The surface we're looking at belongs to a peptidoglycan-binding domain-containing protein from Vibrio owensii. It is a patch of helices and neighbouring loops, where hydrophobic side chains lie among charged ones, and the binder modelled over it was a nanobody. Every structure and every shift in binding that I describe came from computation, and none was checked by measurement.

Here is the target sequence: AMGNEIERATLSVGSRGDDVRELQLALNISPDGVFGSGDTLPALIEYQRDHKLTPDGVCGTSTWRSIECEVYGL

And here is the starting nanobody: QVQLVESGGGLVQPGGSLRLSCAASGFLSPHRAMSWVRQAPGEGFEWVSSITGSGRTYDGDSAKGRFTTSRDDAKNTLYLQMSNLQPEDTGVYYCATGRSLATISKYDSWGQGTQVTVSS

In silico complex, binder last:
């Protein structure tokens, strides 16, 4: 049960780590854990456009909520 | 509340195959992503694979090329078909679900696990 909201990090170019790997998996790109401008940024912008989010290349609260609904099935 | 129960583990020789099942009881949305995780003796948890409600699969390094994850929503069952098993695959295999594909700390429902032992 999802009794507690788990706050997620806001990710953007330069972010690194496991949260970036999780985002990269959700975007269906190589999960190297490095949010670069070559693949992760354009993939995120494409996801944001496809899901009627602001295509700002920043994975914040609105983008994570969309991923939770669309990918995790929450 | 969902309860997850794994089965199908056992003793197998290197190169062998096993099919693990995870039966869900209680409520589990057919849209929920589900995951397999394993723990070798004396080790931490390792993400093995995940599958979304639409059937898209994601494999960790240990699963690529050898393991196939599937789901049967009519039976509320998740499967892991393992092939070409090696001693390093020995461990307890769990099914889980939660707020992530591969971030184990965000799983909130876990089965009790089924033992897989690969030994000659």
């Amino acid at each position: 049960a999802m009794g507690n909201e788990i706050e997620r990090a806001t990710l953007s170019v330069g972010s690194r780590g496991d949260d970036v790997r999780e985002l990269q998996l959700a975007l269906n790109i190589s999960p190297d854990g490095v949010f670069g401008s070559g693949d992760t940024l354009p993939a995120l912008i494409e996801y944001q456009r496809d899901h009627k989010l602001t295509p700002d290349g920043v994975c914040g609260t609105s983008t994570w909520r969309s991923i939770e609904c669309e990918v995790y099935g929450l | 509340q969902v309860q997850l129960v794994e089965s199908g583990g056992g003793l197998v020789q290197p190169g062998g195959s096993l099919r693990l099942s995870c039966a869900a009881s209680g409520f589990l949305s057919p849209h929920r992503a589900m995951s397999w995780v394993r723990q070798a003796p004396g080790e931490g948890f390792e993400w093995v694979s995940s599958i979304t409600g639409s059937g898209r699969t994601y494999d960790g390094d240990s699963a690529k090329g050898r393991f196939t994850t599937s789901r049967d929503d009519a039976k509320n069952t998740l499967y892991l078909q393992m092939s070409n098993l090696q001693p390093e695959d020995t461990g307890v295999y769990y099914c889980a679900t939660g707020r992530s594909l591969a971030t184990i700390s965000k799983y909130d429902s876990w089965g009790q696990g089924t033992q897989v032992t690969v030994s000659s």

I number residues sequentially along each chain, with no antibody scheme. At the start, the nanobody's CDR3 residues L101, A102 and T103 made backbone hydrogen bonds to the target's E22, and R99 formed salt bridges with the target's E5 and E68. CDR2 lay against the target's L25 and N28, and CDR1 against its Y72 and L74. Each mutant was a replacement in the nanobody, made from and compared with the best design so far, which I'll call the current lead.

Let's talk about L101→D, in CDR3. It was predicted to hurt binding badly. The leucine had nestled against the target's L25, V71 and Y72, and with aspartate no reliable binding mode emerged. A negative charge probably suited neither that hydrophobic patch nor the target's nearby E22.

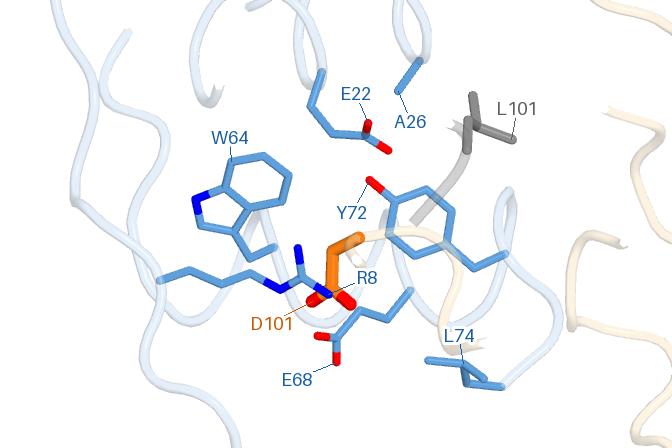
L101→D laid onto the earlier pose, with the old side chain gray, the new one orange and target residues, including E22 and Y72, blue. These views use one predicted model apiece and draw its polar contacts as dashes; the description keeps to bonds found in a majority of the models.

For the P30→R mutant, in CDR1, predicted affinity fell. Neither proline nor arginine made a consistent contact with the target, so the contacts don't explain the loss. Proline restricts the backbone, and it may have helped shape the loop.

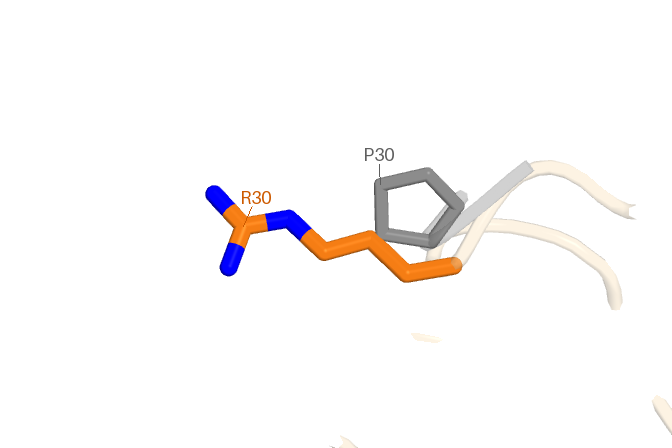
P30→R, with no target residue near enough to draw.

If I had to sum up the prediction for L101→V, it'd be much worse. Valine kept the hydrophobic character, yet the nanobody could no longer be placed with confidence. Being shorter and branched nearer the backbone, it perhaps couldn't span the target's L25, V71 and Y72 as leucine had.

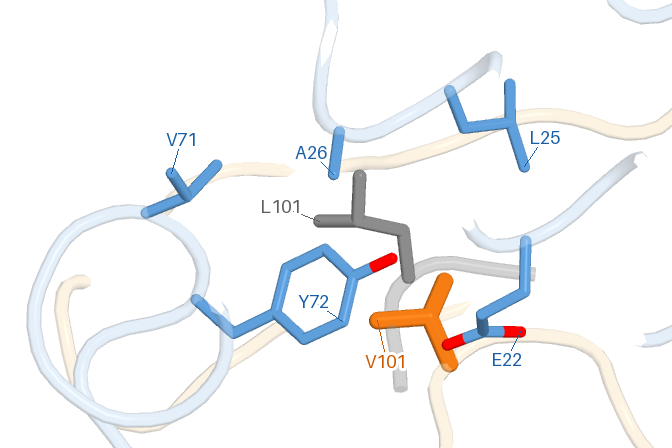
L101→V beside the target's E22, L25, A26, V71 and Y72.

A102→I, next door in CDR3, was likely a setback, going by the prediction. The backbone bond to the target's E22 survived, isoleucine reached the target's L25, and the nanobody's S100 gained a hydrogen bond to E22. But its L101 lost touch with the target's V71, so the extra bulk may have nudged that leucine. The starting design remained the current lead.

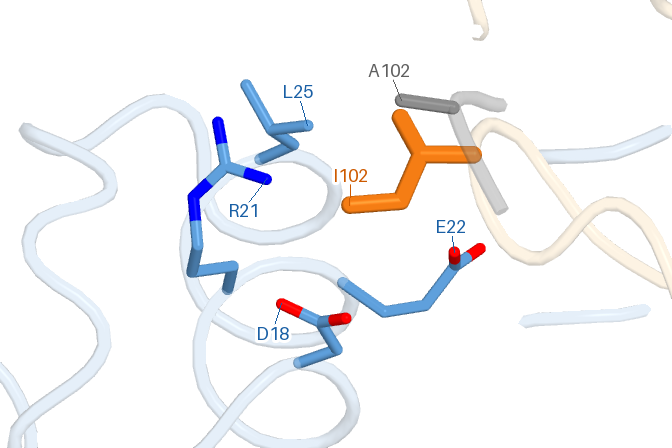
A102→I beside the target's D18, R21, E22 and L25.

Let's turn to R99→F, also in CDR3. It was predicted to help binding greatly, and it became the current lead. Arginine had its salt bridges, but it also sat close to the target's positively charged R8. Phenylalanine kept the backbone bond to R8, added one to the target's Y72, and rested against its I6 and Y72. Trading repulsion for hydrophobic contact plausibly outweighed the lost salt bridges. CDR1 shifted too: H31 engaged the target's Y72 and G73, while the nanobody's R32 and A33 lost their contacts.

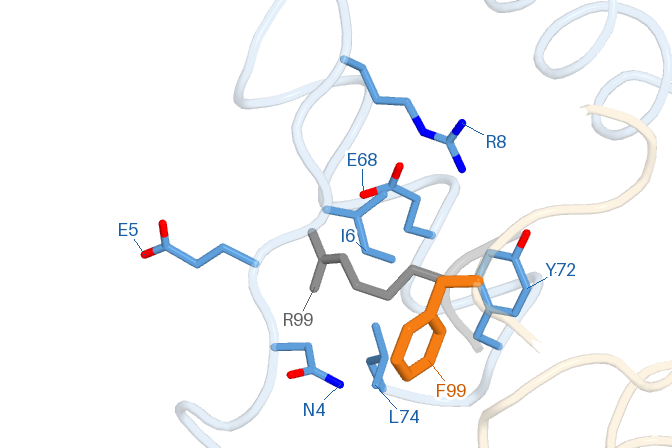
R99→F among target residues including E5, I6, R8, E68 and Y72.

For S100→G, made in CDR3 with F99 in place, computed affinity dropped. Glycine kept the backbone bond to the target's Y72 but gave up serine's hydrogen bond to E22. The nanobody's L101 also slipped off the target's V71 and Y72, and new contacts elsewhere apparently didn't compensate. Glycine may have left the loop too flexible.

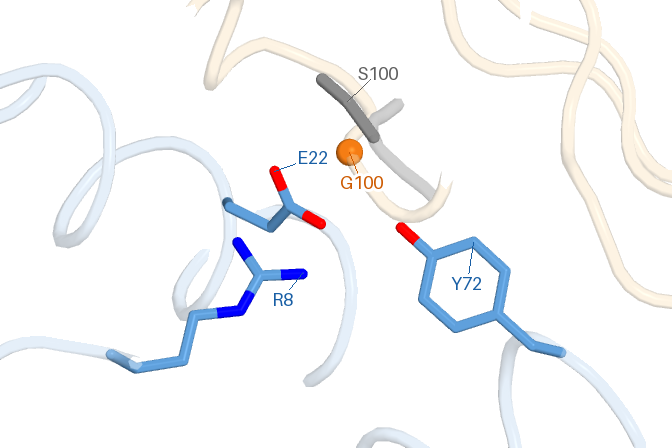
S100→G beside the target's R8, E22 and Y72.

To sum up L101→V, now alongside F99, the prediction was much worse. Valine made backbone bonds to the target's E22 and Y72 and still touched Y72, but it missed the target's L25 and V71. That supported the idea that leucine's reach mattered.

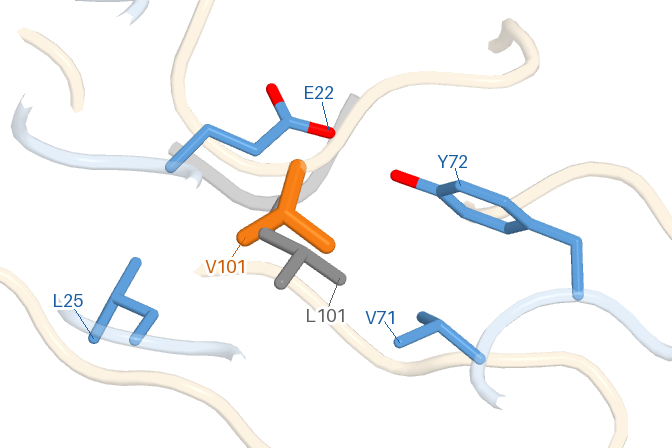
L101→V beside the target's E22, L25, V71 and Y72.

L101→Q was likely a major setback for modelled binding. Leucine's contacts with the target's L25, V71 and Y72 gave way to a complex too uncertain to interpret. Glutamine had the length, but its polar amide was presumably a poor partner for that patch.

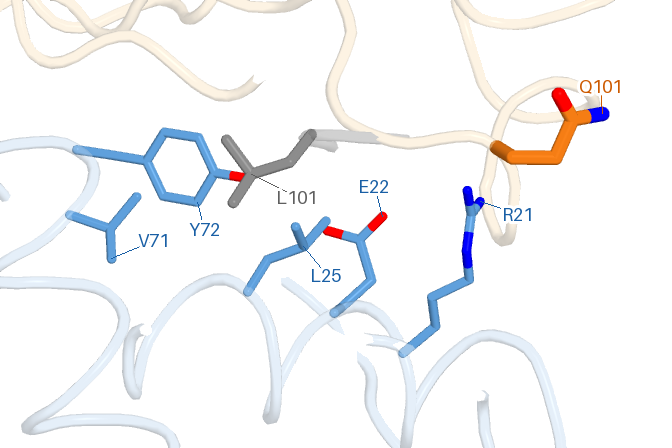
L101→Q laid onto the earlier pose, near the target's E22, L25, V71 and Y72.

Let's talk about S100→K. It hurt predicted binding severely. Serine had hydrogen-bonded to the target's E22 and, through the backbone, to Y72. You might expect lysine to pair with that glutamate, but no dependable arrangement was found. There may have been no room for a long side chain.

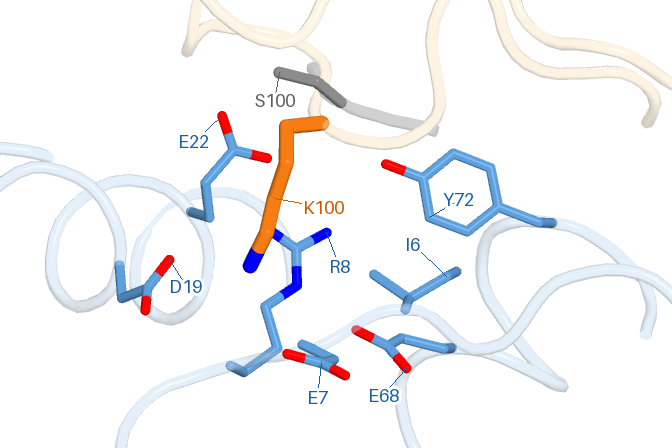
S100→K laid onto the earlier pose, near target residues including R8, E22 and Y72.

For the Y58→H mutant, in CDR2, predicted affinity rose, and H58 joined F99 in the current lead. Tyrosine had simply leaned on the target's L25. Histidine kept that contact, hydrogen-bonded to the backbone of L25, and also touched the target's N28. Its smaller ring seemed to put a polar atom where the target could use it. In CDR1, A33 regained its hold on the target's Y72 as H31 let go.

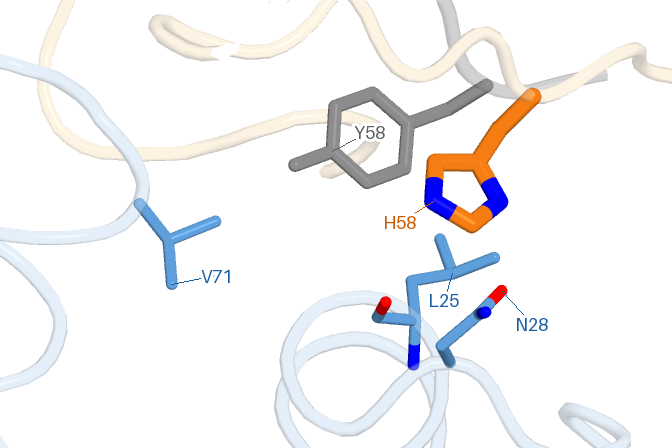
Y58→H beside the target's L25, N28 and V71.

If I had to give the computed result for S100→G on this new lead in a word, it'd be worse. Here serine only grazed the target's E22 and Y72, and glycine did the same. The contacts offered no explanation, though a looser loop would fit both glycine results.

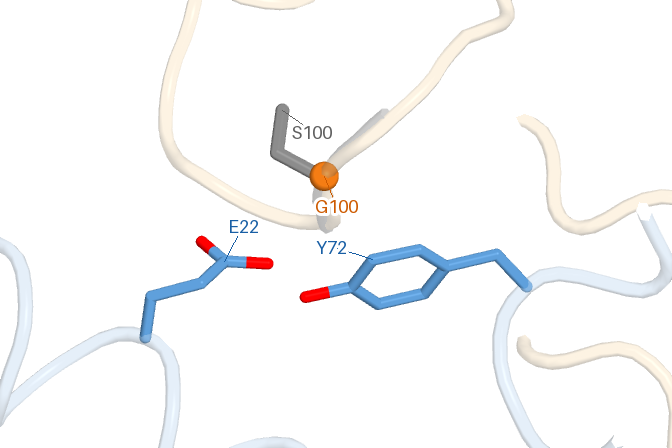
S100→G beside the target's E22 and Y72.

F99→L was likely an improvement, by the prediction, and the current lead now carried H58 and L99. In the preceding lead, phenylalanine had lain against the target's N4, I6, E68 and L74. Leucine kept the backbone bond to the target's R8 and settled against its E68, Y72 and L74. The compact, branched side chain may have fitted more snugly at the end of that helix.

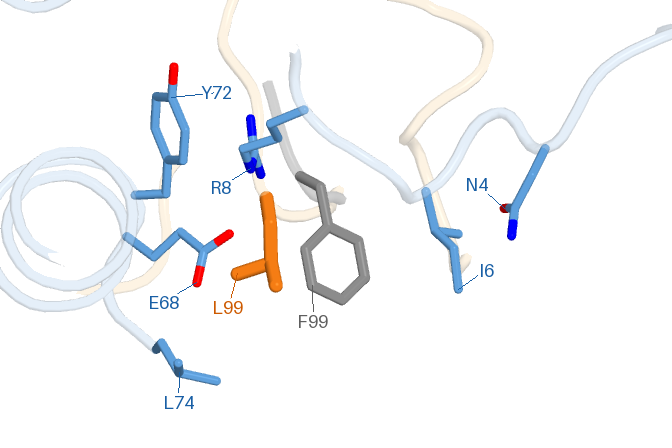
F99→L among the target's N4, I6, R8, E68, Y72 and L74.

Let's consider L99→M. It was predicted to weaken binding sharply. Methionine kept the bond to the target's R8 and the contacts with E68 and L74, but touched I6 in place of Y72. CDR1 and CDR2 even gained contacts. Losing Y72 seems an incomplete explanation, since phenylalanine had also lacked that contact in the preceding lead. Methionine's flexibility may have added a cost.

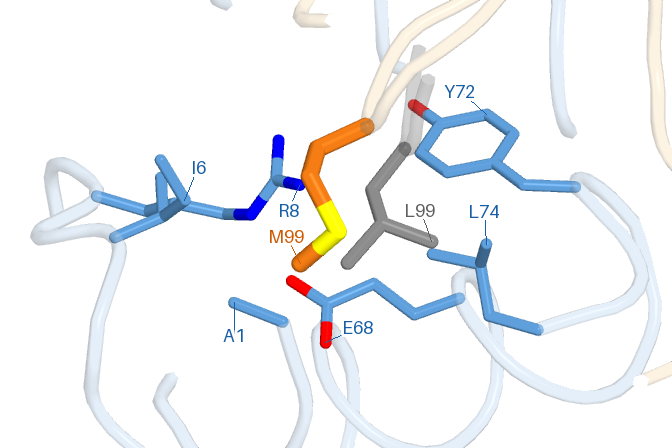
L99→M among target residues including I6, R8, E68, Y72 and L74.

For G98→I, near the start of CDR3, expected affinity fell steeply. Glycine had only brushed the target's Y72, yet isoleucine left no trustworthy placement. I'd infer that the loop needed either the space or the backbone angles that glycine allows.

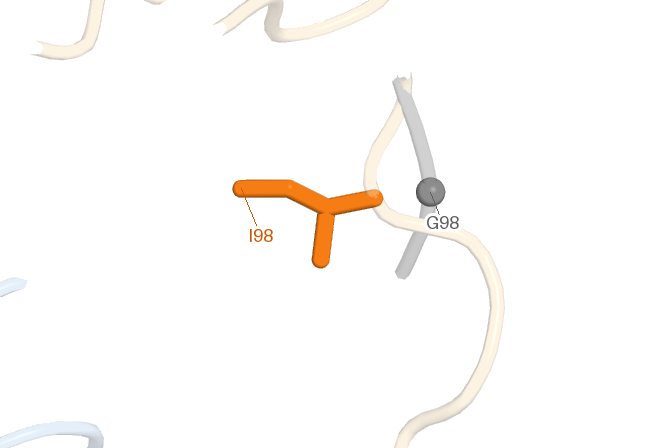
G98→I laid onto the earlier pose, with no target residue near enough to draw.

My summary of the prediction for T103→Y, in CDR3, would be much worse. Threonine had bonded to the target's E22 through both backbone and side chain. Tyrosine lost those bonds and merely lay against the target's D18 and E22. Despite gains in CDR1 and CDR2, the nanobody's W47, L99 and K106 came away from the target's L25, Y72 and R8, respectively. The large ring probably couldn't put its hydroxyl where threonine's had been.

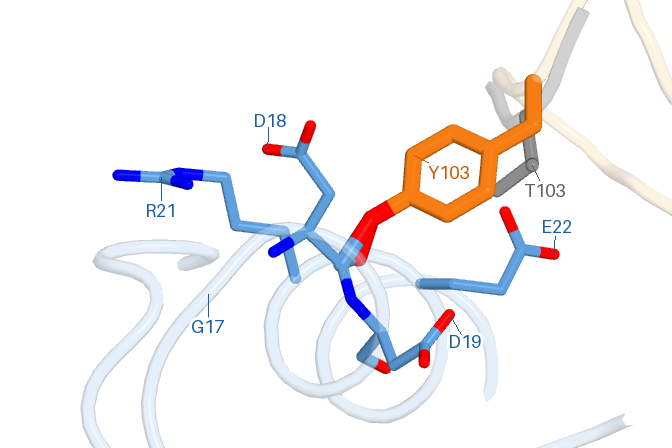
T103→Y beside target residues including D18, R21 and E22.

A102→K was likely a serious setback for predicted binding. Alanine's backbone bond to the target's E22 disappeared, lysine found no lasting partner, and the nanobody sat differently on the target. Together with the isoleucine result, this suggested a position suited to a small side chain.

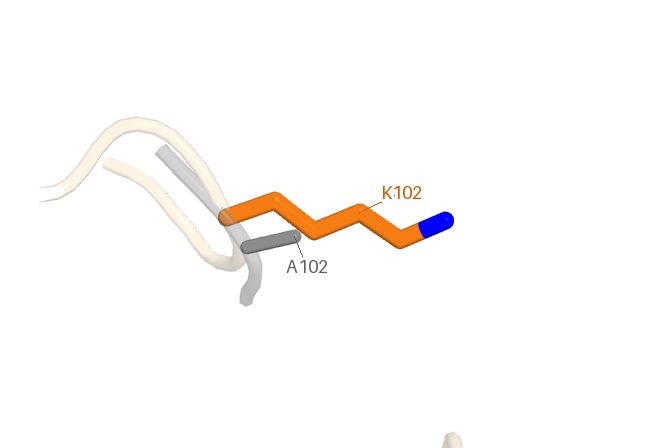
A102→K with the old binder laid onto the new pose and no target residue near enough to draw.

Let's look at S100→I. It was computed to hurt binding badly. Serine had been in only light contact with the target's E22 and Y72, but with isoleucine no convincing complex formed. As with lysine, bulk may have distorted this stretch of CDR3.

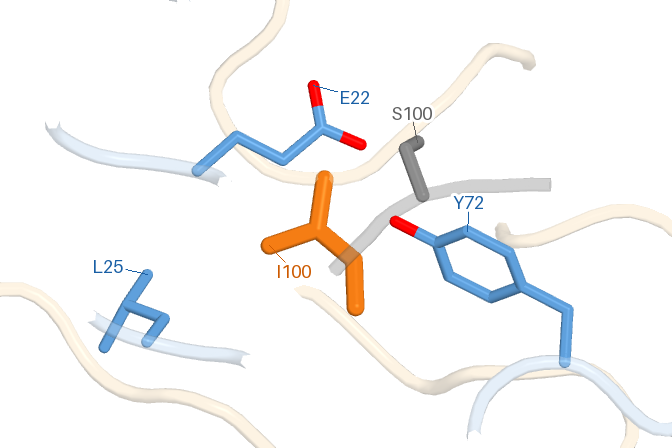
S100→I beside the target's E22, L25 and Y72.

For the H58→F mutant, predicted affinity fell a long way. Phenylalanine still touched the target's L25, but lost the hydrogen bond to its backbone and the contact with N28. The nanobody's R56 lost its own bond to that backbone too. Tyrosine had likewise offered only packing, so histidine's advantage probably lay in its ring nitrogens and smaller size.

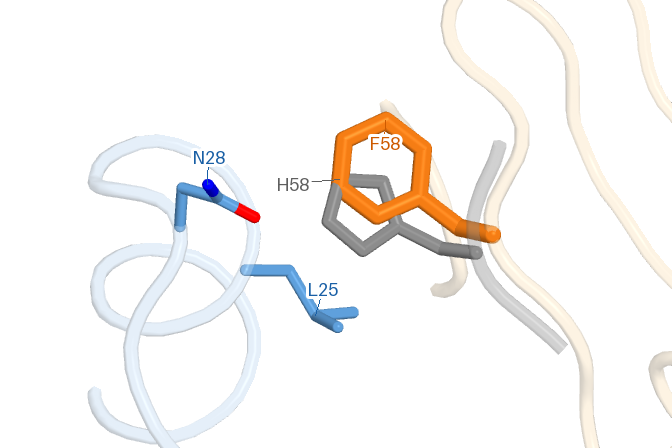
H58→F beside the target's L25 and N28.

If I had to sum up S29→L, in CDR1, the prediction was much worse. Serine had hydrogen-bonded to the backbone of the target's G73. Leucine's side chain couldn't supply that bond, and the binding mode became uncertain. The missing hydroxyl, the added bulk, or both could have been responsible.

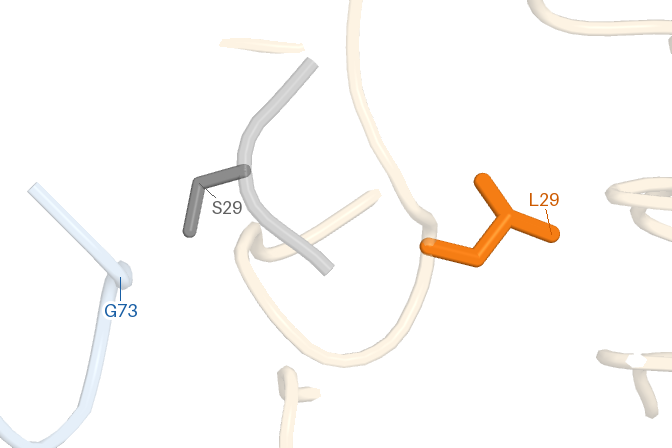
S29→L laid onto the earlier pose, beside the target's G73.

The best design overall was therefore Y58→H/R99→L, with the leucine reached by way of phenylalanine. It was predicted to bind far better than the starting nanobody, and its interface was modelled with confidence.

Here is its sequence: QVQLVESGGGLVQPGGSLRLSCAASGFLSPHRAMSWVRQAPGEGFEWVSSITGSGRTHDGDSAKGRFTTSRDDAKNTLYLQMSNLQPEDTGVYYCATGLSLATISKYDSWGQGTQVTVSS

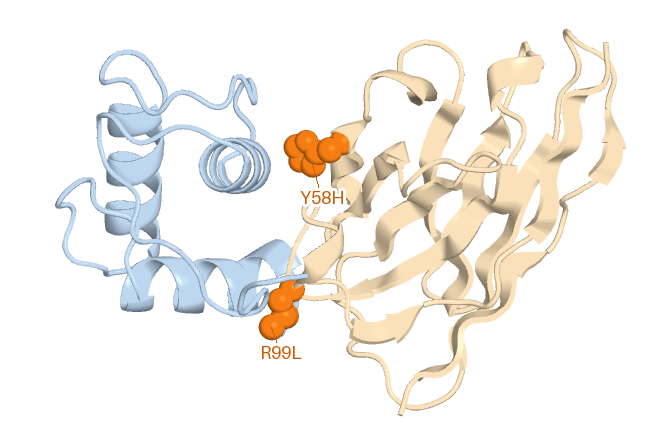
The whole final complex, with the target pale blue, the nanobody pale orange and the side chains of Y58→H/R99→L as orange spheres.

So what did this target want from a binder? The predictions favored two leucines in CDR3, one at 101 against the target's L25 and Y72, and one at 99 against its E68, Y72 and L74. They favored holding the target's E22 with the backbone of nanobody residues 101 to 103, with a small alanine at 102 and threonine's hydroxyl at 103. Around that core, they favored polar side chains that could bond to the target's backbone, with histidine at 58 reaching L25 and serine at 29 reaching G73. The nanobody's A33, W47, R56 and K106 also made contacts, but were never varied.

The predictions argued against arginine or methionine at 99, shorter or polar residues at 101, larger aromatic rings at 58, and added bulk at 29, 98, 100, 102 or 103. And they favored leaving the nanobody's P30, G98 and S100 alone: these had little or no contact with the target, but may have shaped the loops that did.